# Reading a Flat, Greasy Surface: A Nanobody Against a Bacterial STAS Domain

## The chemical problem

The target was a STAS domain-containing protein from Bacteria, and the binder was a nanobody. The patch to be covered was mostly greasy: leucines, valines, alanines and an isoleucine, chiefly on helices. Set among them were two positively charged arginines and a tyrosine. A binder there had to bury oily side chains while still satisfying the polar groups at the edges.

Every structure and every outcome below was computed, not measured in a laboratory, so whether any of these designs really binds is unknown.

Target sequence: MIERSADRLNVSGAMVMDNARVLLGEGCAQMTKGDVVFDLSAVAEADSSAVAVMLGWLRHAVRIGAKVSFSGVPAGVLSLAELYGITALLPQA

Starting binder sequence: QVQLQESGGGLVQPGGSLRLSCTASESIDDGFSLGWYRQISGKERELVARILIIIDKTDYSDSVKGRFTITRDNTKNTVYLQMNSLKRGDTAVYYCNALSLSGLGPEQIWGQGTQVTVSS

In silico complex, binder last:
């Protein structure tokens, strides 16, 4: 679930394969030009699809001229990003 | 499924130059990164240089900065590694690598590797 407050998109619940497509769509639909922060501190569960969703949000941001960053990223997701060698693509706020 | 084909490896003297190329079997314009890793004998595979395609940023390991240059030709689905001022310590198998998305999440794709030997 994604709820926007000003320039923050607050992500809660799970980021897993079963909901990855929905989360991607919700984040992209609520994204606007300018600076946007995805706050992942309320994410309770995540698998490798979380990295895929975050990369998808980045791709959309580049297309529309938004600048995204992430806060509260779960340690497991950061470890997966490091394993894939893409931590530099996921700037933290 | 995308496949990567490397070429351009060989034997060169210290101070010499080589140009590696890596051609993808399909367009990777939707990809996230494309670049080069190397494996020095007895060591783990390490980053050499890559283009973070989505953000148009180039990333080099400290050991090659100023000597190696990575470039991309989108019309040929090809990335090049120009290696100048080669040292014996650059001797390794060089692997092309791409990061893309699949139905199961992020996917790394590796080429077969090409040997670079720097020896007098």
């Amino acid at each position: 679930m994604i709820e926007r407050s000003a320039d923050r998109l607050n992500v809660s619940g799970a980021m897993v394969m079963d909901n990855a497509r929905v989360l991607l769509g919700e984040g992209c639909a609520q994204m606007t030009k300018g600076d946007v922060v995805f706050d992942l501190s309320a994410v309770a569960e995540a698998d490798s699809s979380a990295v895929a969703v975050m990369l998808g949000w980045l791709r959309h941001a580049v297309r529309i001229g938004a600048k995204v960053s992430f806060s509260g990223v779960p340690a497991g997701v950061l470890s997966l990003a490091e394993l894939y060698g893409i931590t530099a693509l996921l700037p933290q706020a | 499924q995308v496949q990567l084909q490397e070429s351009g490896g060989g034997l060169v003297q210290p101070g010499g130059s080589l140009r590696l190329s890596c051609t993808a079997s399909e367009s990777i314009d939707d990809g996230f990164s494309l670049g080069w890793y190397r494996q020095i004998s007895g060591k783990e595979r390490e980053l050499v240089a890559r283009i973070l395609i989505i953000i148009d940023k180039t990333d080099y390991s400290d050991s090659v900065k100023g000597r190696f240059t990575i470039t991309r030709d989108n019309t040929k689905n090809t990335v090049y590694l120009q290696m100048n001022s080669l040292k014996r310590g650059d001797t390794a198998v060089y692997y092309c690598n791409a990061l893309s998305l699949s139905g199961l999440g992020p996917e790394q794709i590796w080429g077969q590797g090409t040997q670079v030997t720097v020896s007098s």

Residues are counted straight along each chain, not by an antibody numbering scheme.

In the starting model, CDR1 of the binder placed Phe32 on target residues Leu55, Arg59 and Leu89. CDR2 added Leu52, Ile54 and Ile55 around Leu89, while the side chain of Arg50 hydrogen-bonded to the backbone of Gly85. CDR3 set Leu99 on Ile86, Leu101 on Ala52 and Leu55, and Pro106 on Val51, Ala52 and Tyr84. This was the first baseline.

## CDR1 and CDR2 beside Arg59 and Gly85

The first design combined F32W/R50G/I54W. The old residues were Phe32, Arg50 with its bond to Gly85, and Ile54, which sat on target Arg59 and Leu89. Against the target, F32W/R50G/I54W was predicted to make for a far worse binder, and the baseline stood. The model gave no trustworthy placement, so new contacts could not be read. One likely factor is that glycine has no side chain with which to replace arginine's hydrogen bond.

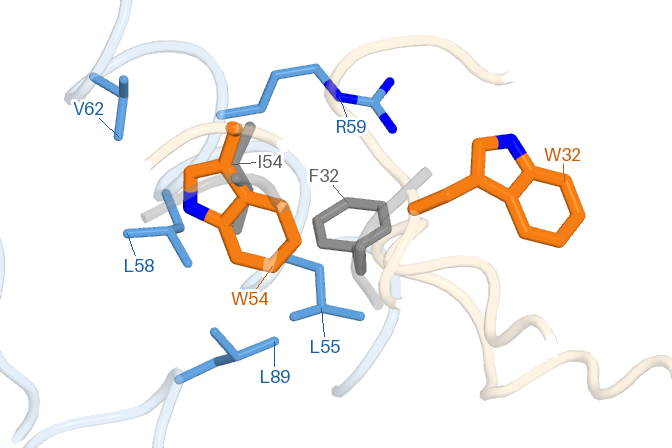
Close-up of F32W and I54W, laid onto the earlier design's pose, with target residues Leu55, Leu58, Arg59, Val62 and Leu89. The close-ups each come from a single predicted structure, whose polar contacts are dashed; only those that persist from model to model count as bonds in the text.

The next design paired F32R with L99W, changing the CDR1 aromatic and the CDR3 leucine that touched Ile86. What F32R/L99W did, basically, was reduce predicted binding by a wide margin; the baseline was kept. Again the pose was too uncertain to interpret. Arginine at 32 would probably have brought a positive charge close to the target's own Arg59.

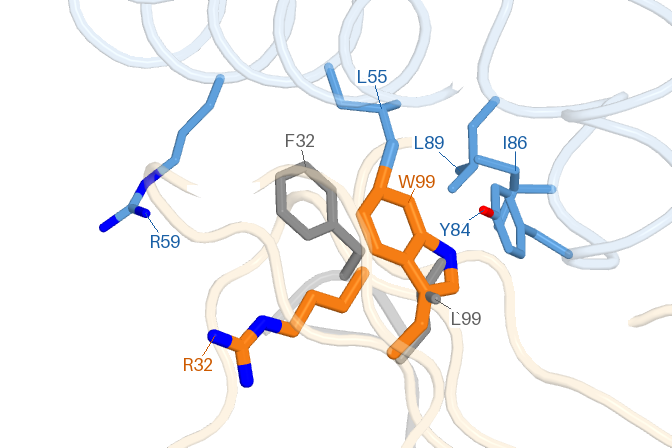
Close-up of F32R and L99W, with target residues Leu55, Arg59, Tyr84, Ile86 and Leu89.

A single change followed: R50F, at the CDR2 position whose side chain bonded to the Gly85 backbone. Entry R50F — predicted effect: unfavorable for binding. The baseline remained. No reliable pose emerged, but phenylalanine cannot make a side-chain hydrogen bond, which may account for the loss.

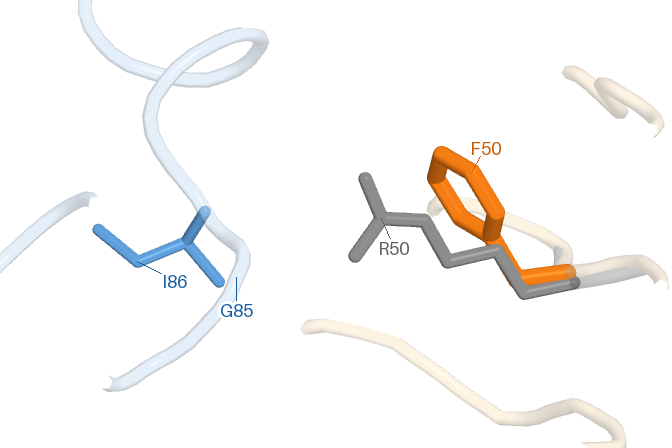
Close-up of R50F, laid onto the earlier design's pose, with target residues Gly85 and Ile86.

G31I changed a CDR1 glycine that had no steady contact with the target. Against the target, G31I was predicted to make for a better binder, and it became the baseline. Yet Ile31 made no steady contact either. Pro106 gained Leu55, while Asp30 lost its backbone bond to Arg59 and Ile54 lost Leu89. These contacts do not explain the gain.

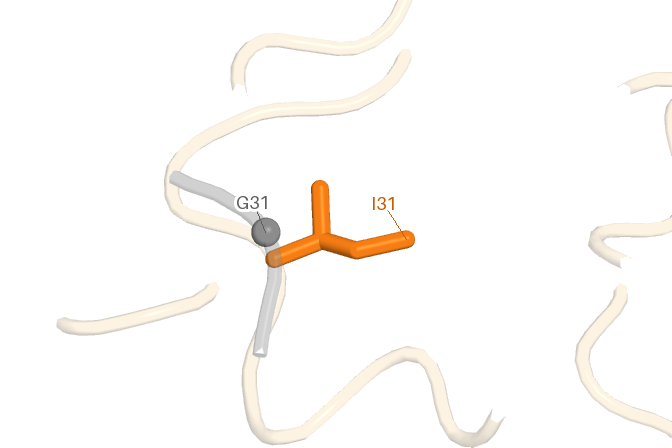
Close-up of G31I, where no target residue is close enough to be drawn.

## CDR3 over the helices, with CDR2 alongside

I54L/P106L changed one residue in each of two loops. In the new baseline, Ile54 lay against target Arg59 and Val62, and Pro106 against Val51, Leu55 and Tyr84. What I54L/P106L did, basically, was boost predicted binding, and the pair was carried forward. Leu54 added Leu58, and Leu106 added Ala52; nearby, Arg50, Ile55 and Lys57 also gained contacts. Leucine's flexible, oily side chain probably suited these greasy surroundings, though the two changes were not separated.

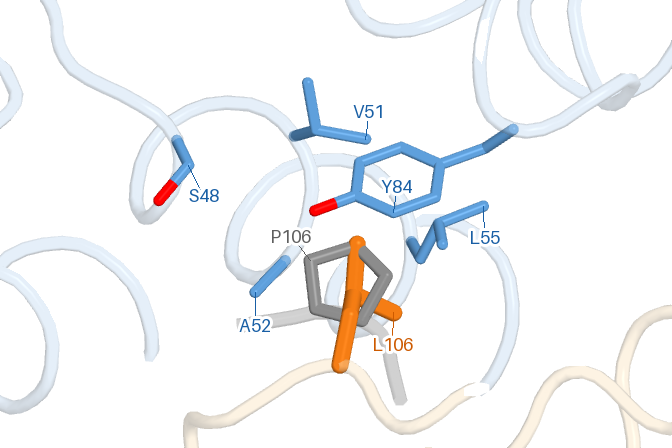
Close-up of P106L, with target residues Ser48, Val51, Ala52, Leu55 and Tyr84.

L104F/Q108N returned to CDR3. Leu104 touched target Ala20 and Arg21; Gln108 by now had no steady contact. Entry L104F/Q108N — predicted effect: favorable for binding. It became the baseline. Phe104 reached Met17, Ala20, Arg21, Leu24, Ala52 and Val53, whereas Asn108 still held nothing steadily. The larger aromatic ring probably covered more of the oily surface.

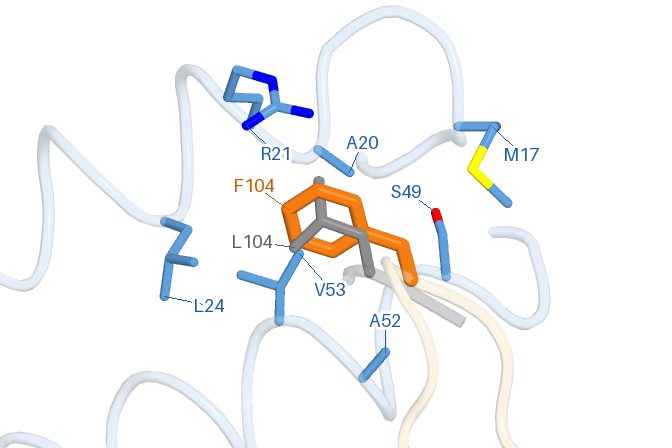
Close-up of L104F, with target residues Met17, Ala20, Arg21, Leu24, Ser49, Ala52 and Val53.

F32I/L106P tested both loops together. Phe32 touched target Leu55 and Leu89, and Leu106 touched Val51, Leu55 and Tyr84. Against the target, F32I/L106P was predicted to make for a worse binder, so it was set aside. Ile32 kept only Leu55. Pro106 lost Leu55 but gained a backbone hydrogen bond to Tyr84. The smaller, non-aromatic residue at 32 may have left part of the patch uncovered.

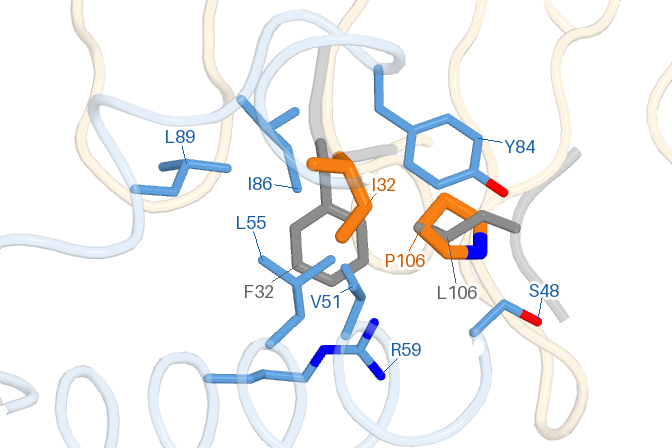
Close-up of F32I and L106P, with target residues Ser48, Val51, Leu55, Arg59, Tyr84, Ile86 and Leu89.

L54F/L99T followed. Leu54 rested on target Leu58 and Arg59, and Leu99 on Tyr84 and Ile86. What L54F/L99T did, basically, was reduce predicted binding, and the baseline was unchanged. Phe54 kept only Arg59. Thr99 held both of its neighbors and added a side-chain hydrogen bond to the Tyr84 backbone. Threonine is less oily than leucine, which may have cost more than that bond returned.

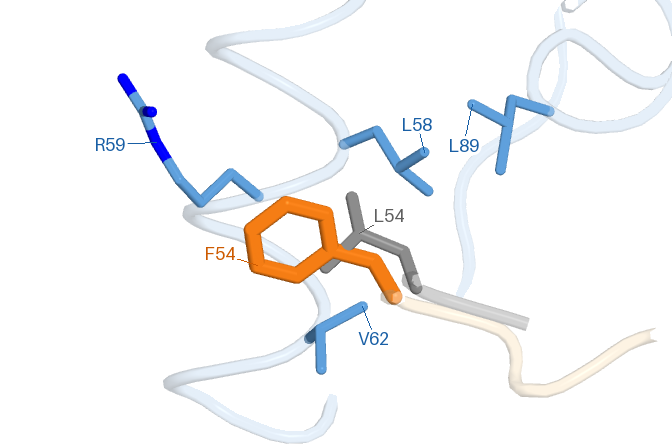
Close-up of L54F, with target residues Leu58, Arg59, Val62 and Leu89.

## The aromatic at 32 and the rim of CDR3

F32L/R50N altered the CDR1 aromatic, on target Leu55 and Leu89, and the CDR2 arginine, on Gly85. Entry F32L/R50N — predicted effect: unfavorable for binding. It was not adopted. Leu32 kept Leu55 but not Leu89, and Asn50 only grazed Gly85. Asparagine's shorter side chain probably reached less well than arginine's.

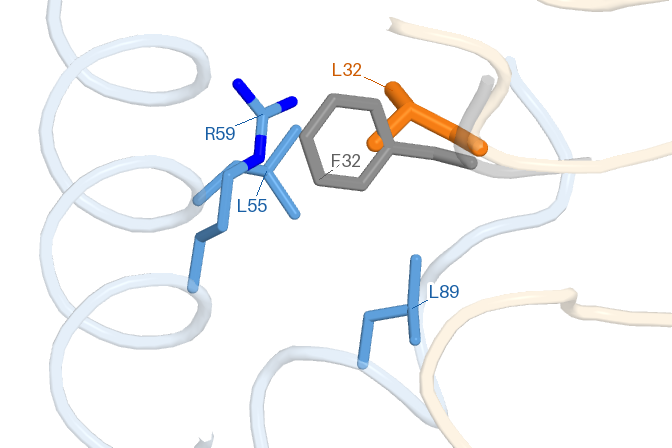
Close-up of F32L, with target residues Leu55, Arg59 and Leu89.

F32Y/L101V/G105K made three changes. Phe32 still covered target Leu55 and Leu89, Leu101 touched Ala52, and Gly105 had no steady contact. Against the target, F32Y/L101V/G105K was predicted to make for a better binder, and it became the baseline. Tyr32 kept both leucines and added a hydrogen bond to Arg59; Lys105 reached Met17; Val101 made only light contact with Ala52 and Leu55. Tyrosine's added hydroxyl is a plausible contributor, but the trio was not dissected.

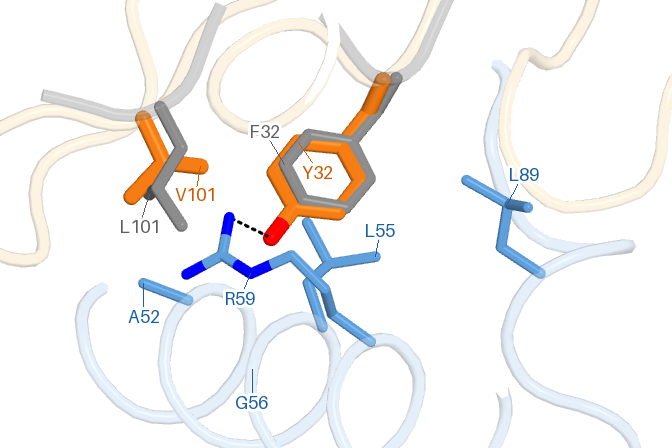
Close-up of F32Y and L101V, with target residues Ala52, Leu55, Gly56, Arg59 and Leu89.

I31L/G103D changed Ile31, which had no steady contact, and Gly103, which only brushed target Met17. What I31L/G103D did, basically, was boost predicted binding, and both changes were kept. Leu31 and its neighbor Asp30 now made backbone hydrogen bonds to Arg59, while Asp103 lightly touched Met17 and Arg21. A negative charge near Arg21 may have helped.

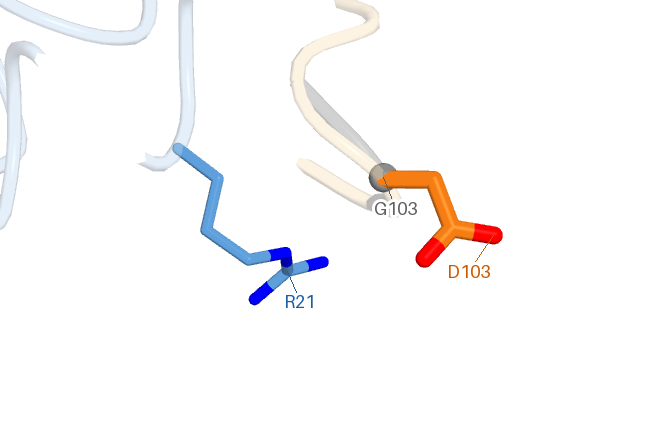
Close-up of G103D, with target residue Arg21.

Y32W/L52Y/L99G altered three contact residues: Tyr32, on target Leu55, Arg59 and Leu89 with a hydrogen bond to Arg59; Leu52, on Leu89; and Leu99, on Tyr84 and Ile86. Entry Y32W/L52Y/L99G — predicted effect: strongly unfavorable for binding. The baseline held. Trp32 kept the packing but lost the hydrogen bond, Tyr52 added Ala88, and Gly99 held nothing steadily. Removing the whole side chain at 99 probably opened a gap.

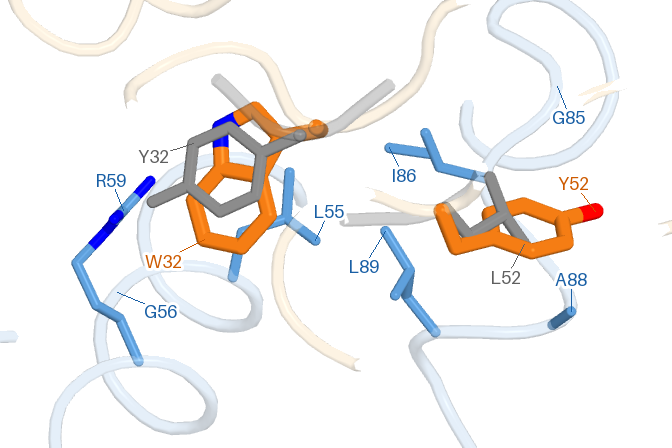
Close-up of Y32W and L52Y, with target residues Leu55, Gly56, Arg59, Gly85, Ile86, Ala88 and Leu89.

## Arg59 and the CDR3 core revisited

D29W/D30W replaced two neighboring CDR1 aspartates, both bonded to target Arg59 through their backbones. Against the target, D29W/D30W was predicted to make for an essentially unchanged binder, so the baseline was retained. Both tryptophans kept those backbone bonds and packed on Arg59, with Trp29 also reaching Val62. Losing two negative charges near a positive arginine may have offset the added packing.

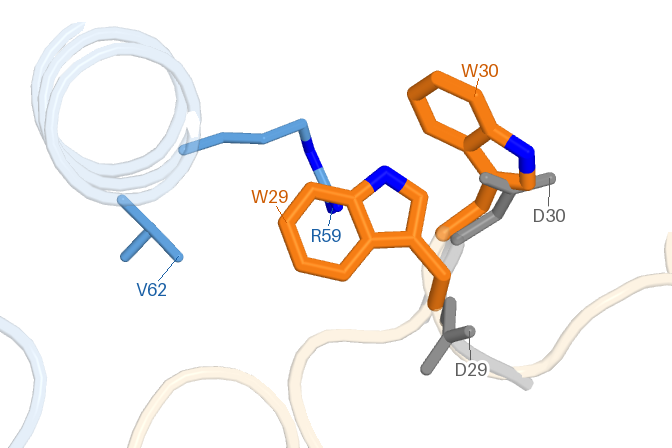
Close-up of D29W and D30W, with target residues Arg59 and Val62.

L54F/F104G changed Leu54, on target Leu58 and Arg59, and Phe104, on Met17, Ala20, Arg21, Leu24, Ala52 and Val53. What L54F/F104G did, basically, was sharply reduce predicted binding; it was dropped. Phe54 kept both partners, while Gly104 merely grazed Ala20, Ser49 and Ala52. The missing aromatic side chain is the likelier cause, though the pair was not split.

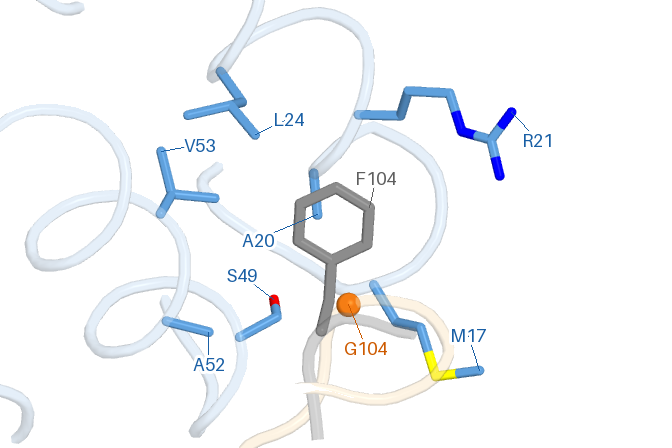
Close-up of F104G, with target residues Met17, Ala20, Arg21, Leu24, Ser49, Ala52 and Val53.

Y32F/K105L/L106P changed Tyr32 with its Arg59 hydrogen bond, Lys105 on target Met17, and Leu106 on Val51, Ala52 and Tyr84. Entry Y32F/K105L/L106P — predicted effect: unfavorable for binding. The baseline stayed. Phe32 kept its packing, Leu105 kept Met17, and Pro106 even added Ser48. Phenylalanine, however, lacks the hydroxyl needed for tyrosine's hydrogen bond, a plausible part of the loss.

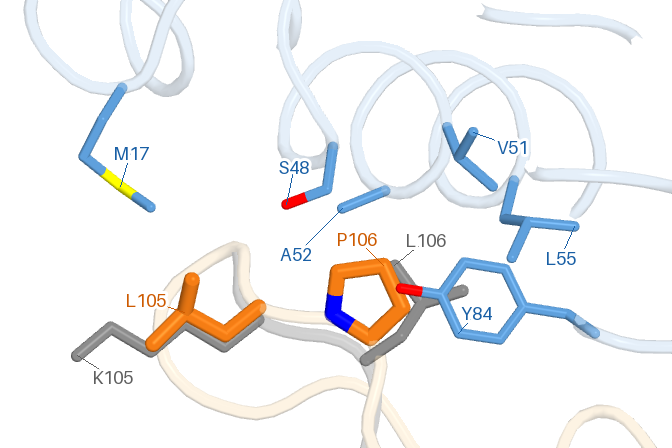
Close-up of K105L and L106P, with target residues Met17, Ser48, Val51, Ala52, Leu55 and Tyr84.

L106Q/N108S came next, with Leu106 again on target Val51, Ala52 and Tyr84, and Asn108 only grazing Tyr84. Against the target, L106Q/N108S was predicted to make for a worse binder, and it was not carried forward. Gln106 gained hydrogen bonds to the Ser48 backbone and to Tyr84 but lost Ala52; Ser108 had no steady contact. Placing a polar group in oily surroundings probably outweighed the new bonds.

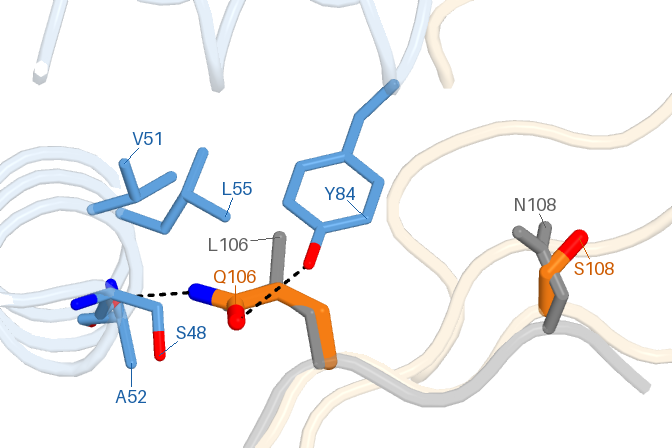
Close-up of L106Q and N108S, with target residues Ser48, Val51, Ala52, Leu55 and Tyr84.

V101M/L106S changed Val101, in light contact with target Ala52 and Leu55, and Leu106, on Val51, Ala52 and Tyr84. What V101M/L106S did, basically, was reduce predicted binding severely, leaving the baseline in place. Met101 packed on Ala52, Leu55 and Tyr84, but Ser106 kept only Tyr84, with a hydrogen bond. Serine is small and polar, so it probably filled the greasy site poorly.

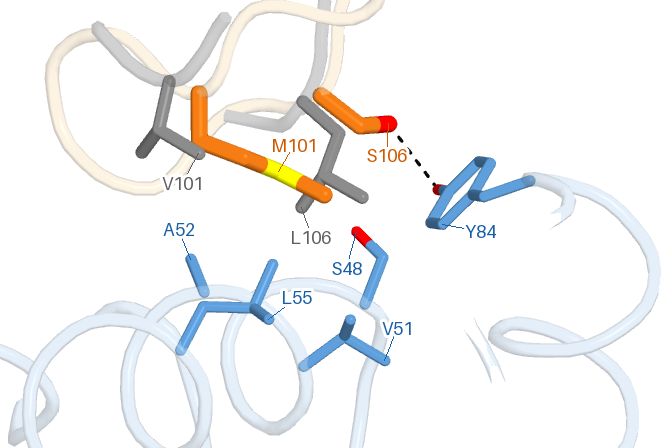
Close-up of V101M and L106S, with target residues Ser48, Val51, Ala52, Leu55 and Tyr84.

## What this surface asks of a binder

The best design overall was the one that I31L/G103D produced, predicted to be far better than the start.

Final binder sequence: QVQLQESGGGLVQPGGSLRLSCTASESIDDLYSLGWYRQISGKERELVARILILIDKTDYSDSVKGRFTITRDNTKNTVYLQMNSLKRGDTAVYYCNALSVSDFKLENIWGQGTQVTVSS

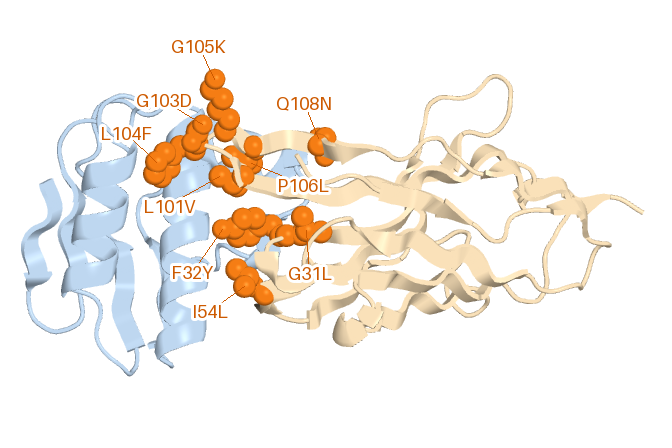
The whole final complex, with the target pale blue, the binder pale orange, and the side chains that differ from the start shown as orange spheres.

The predictions favor a greasy CDR3 core. Position 104 appears to want a large aromatic: phenylalanine was favored over leucine and glycine, although other changes came along each time. Position 106 seems to want leucine; designs with proline, glutamine or serine there all fared worse, even when they gained hydrogen bonds, but always in company. Leucine also looks sound at 99, where tryptophan, threonine and glycine appeared only in losing combinations.

Around Arg59, the predictions favor tyrosine at 32, which joins oily packing to a hydrogen bond. None of the tryptophan, arginine, isoleucine, leucine or phenylalanine substitutions there came out ahead, though none was tested alone. At 54, leucine is the best-supported choice, with the same caution. Bulk at 29 and 30 brought more contact but no predicted gain.

At 50, arginine should be kept for its reach to Gly85: phenylalanine alone was enough to weaken the prediction. Position 31 favors an oily residue over glycine, for reasons the contacts do not show. At the rim, lysine at 105 and aspartate at 103 belonged to favored combinations, but their separate worth is unknown.

Above all, avoid trading oily cover for polar groups or empty space in the middle of this patch, and do not count contacts as proof of a better binder.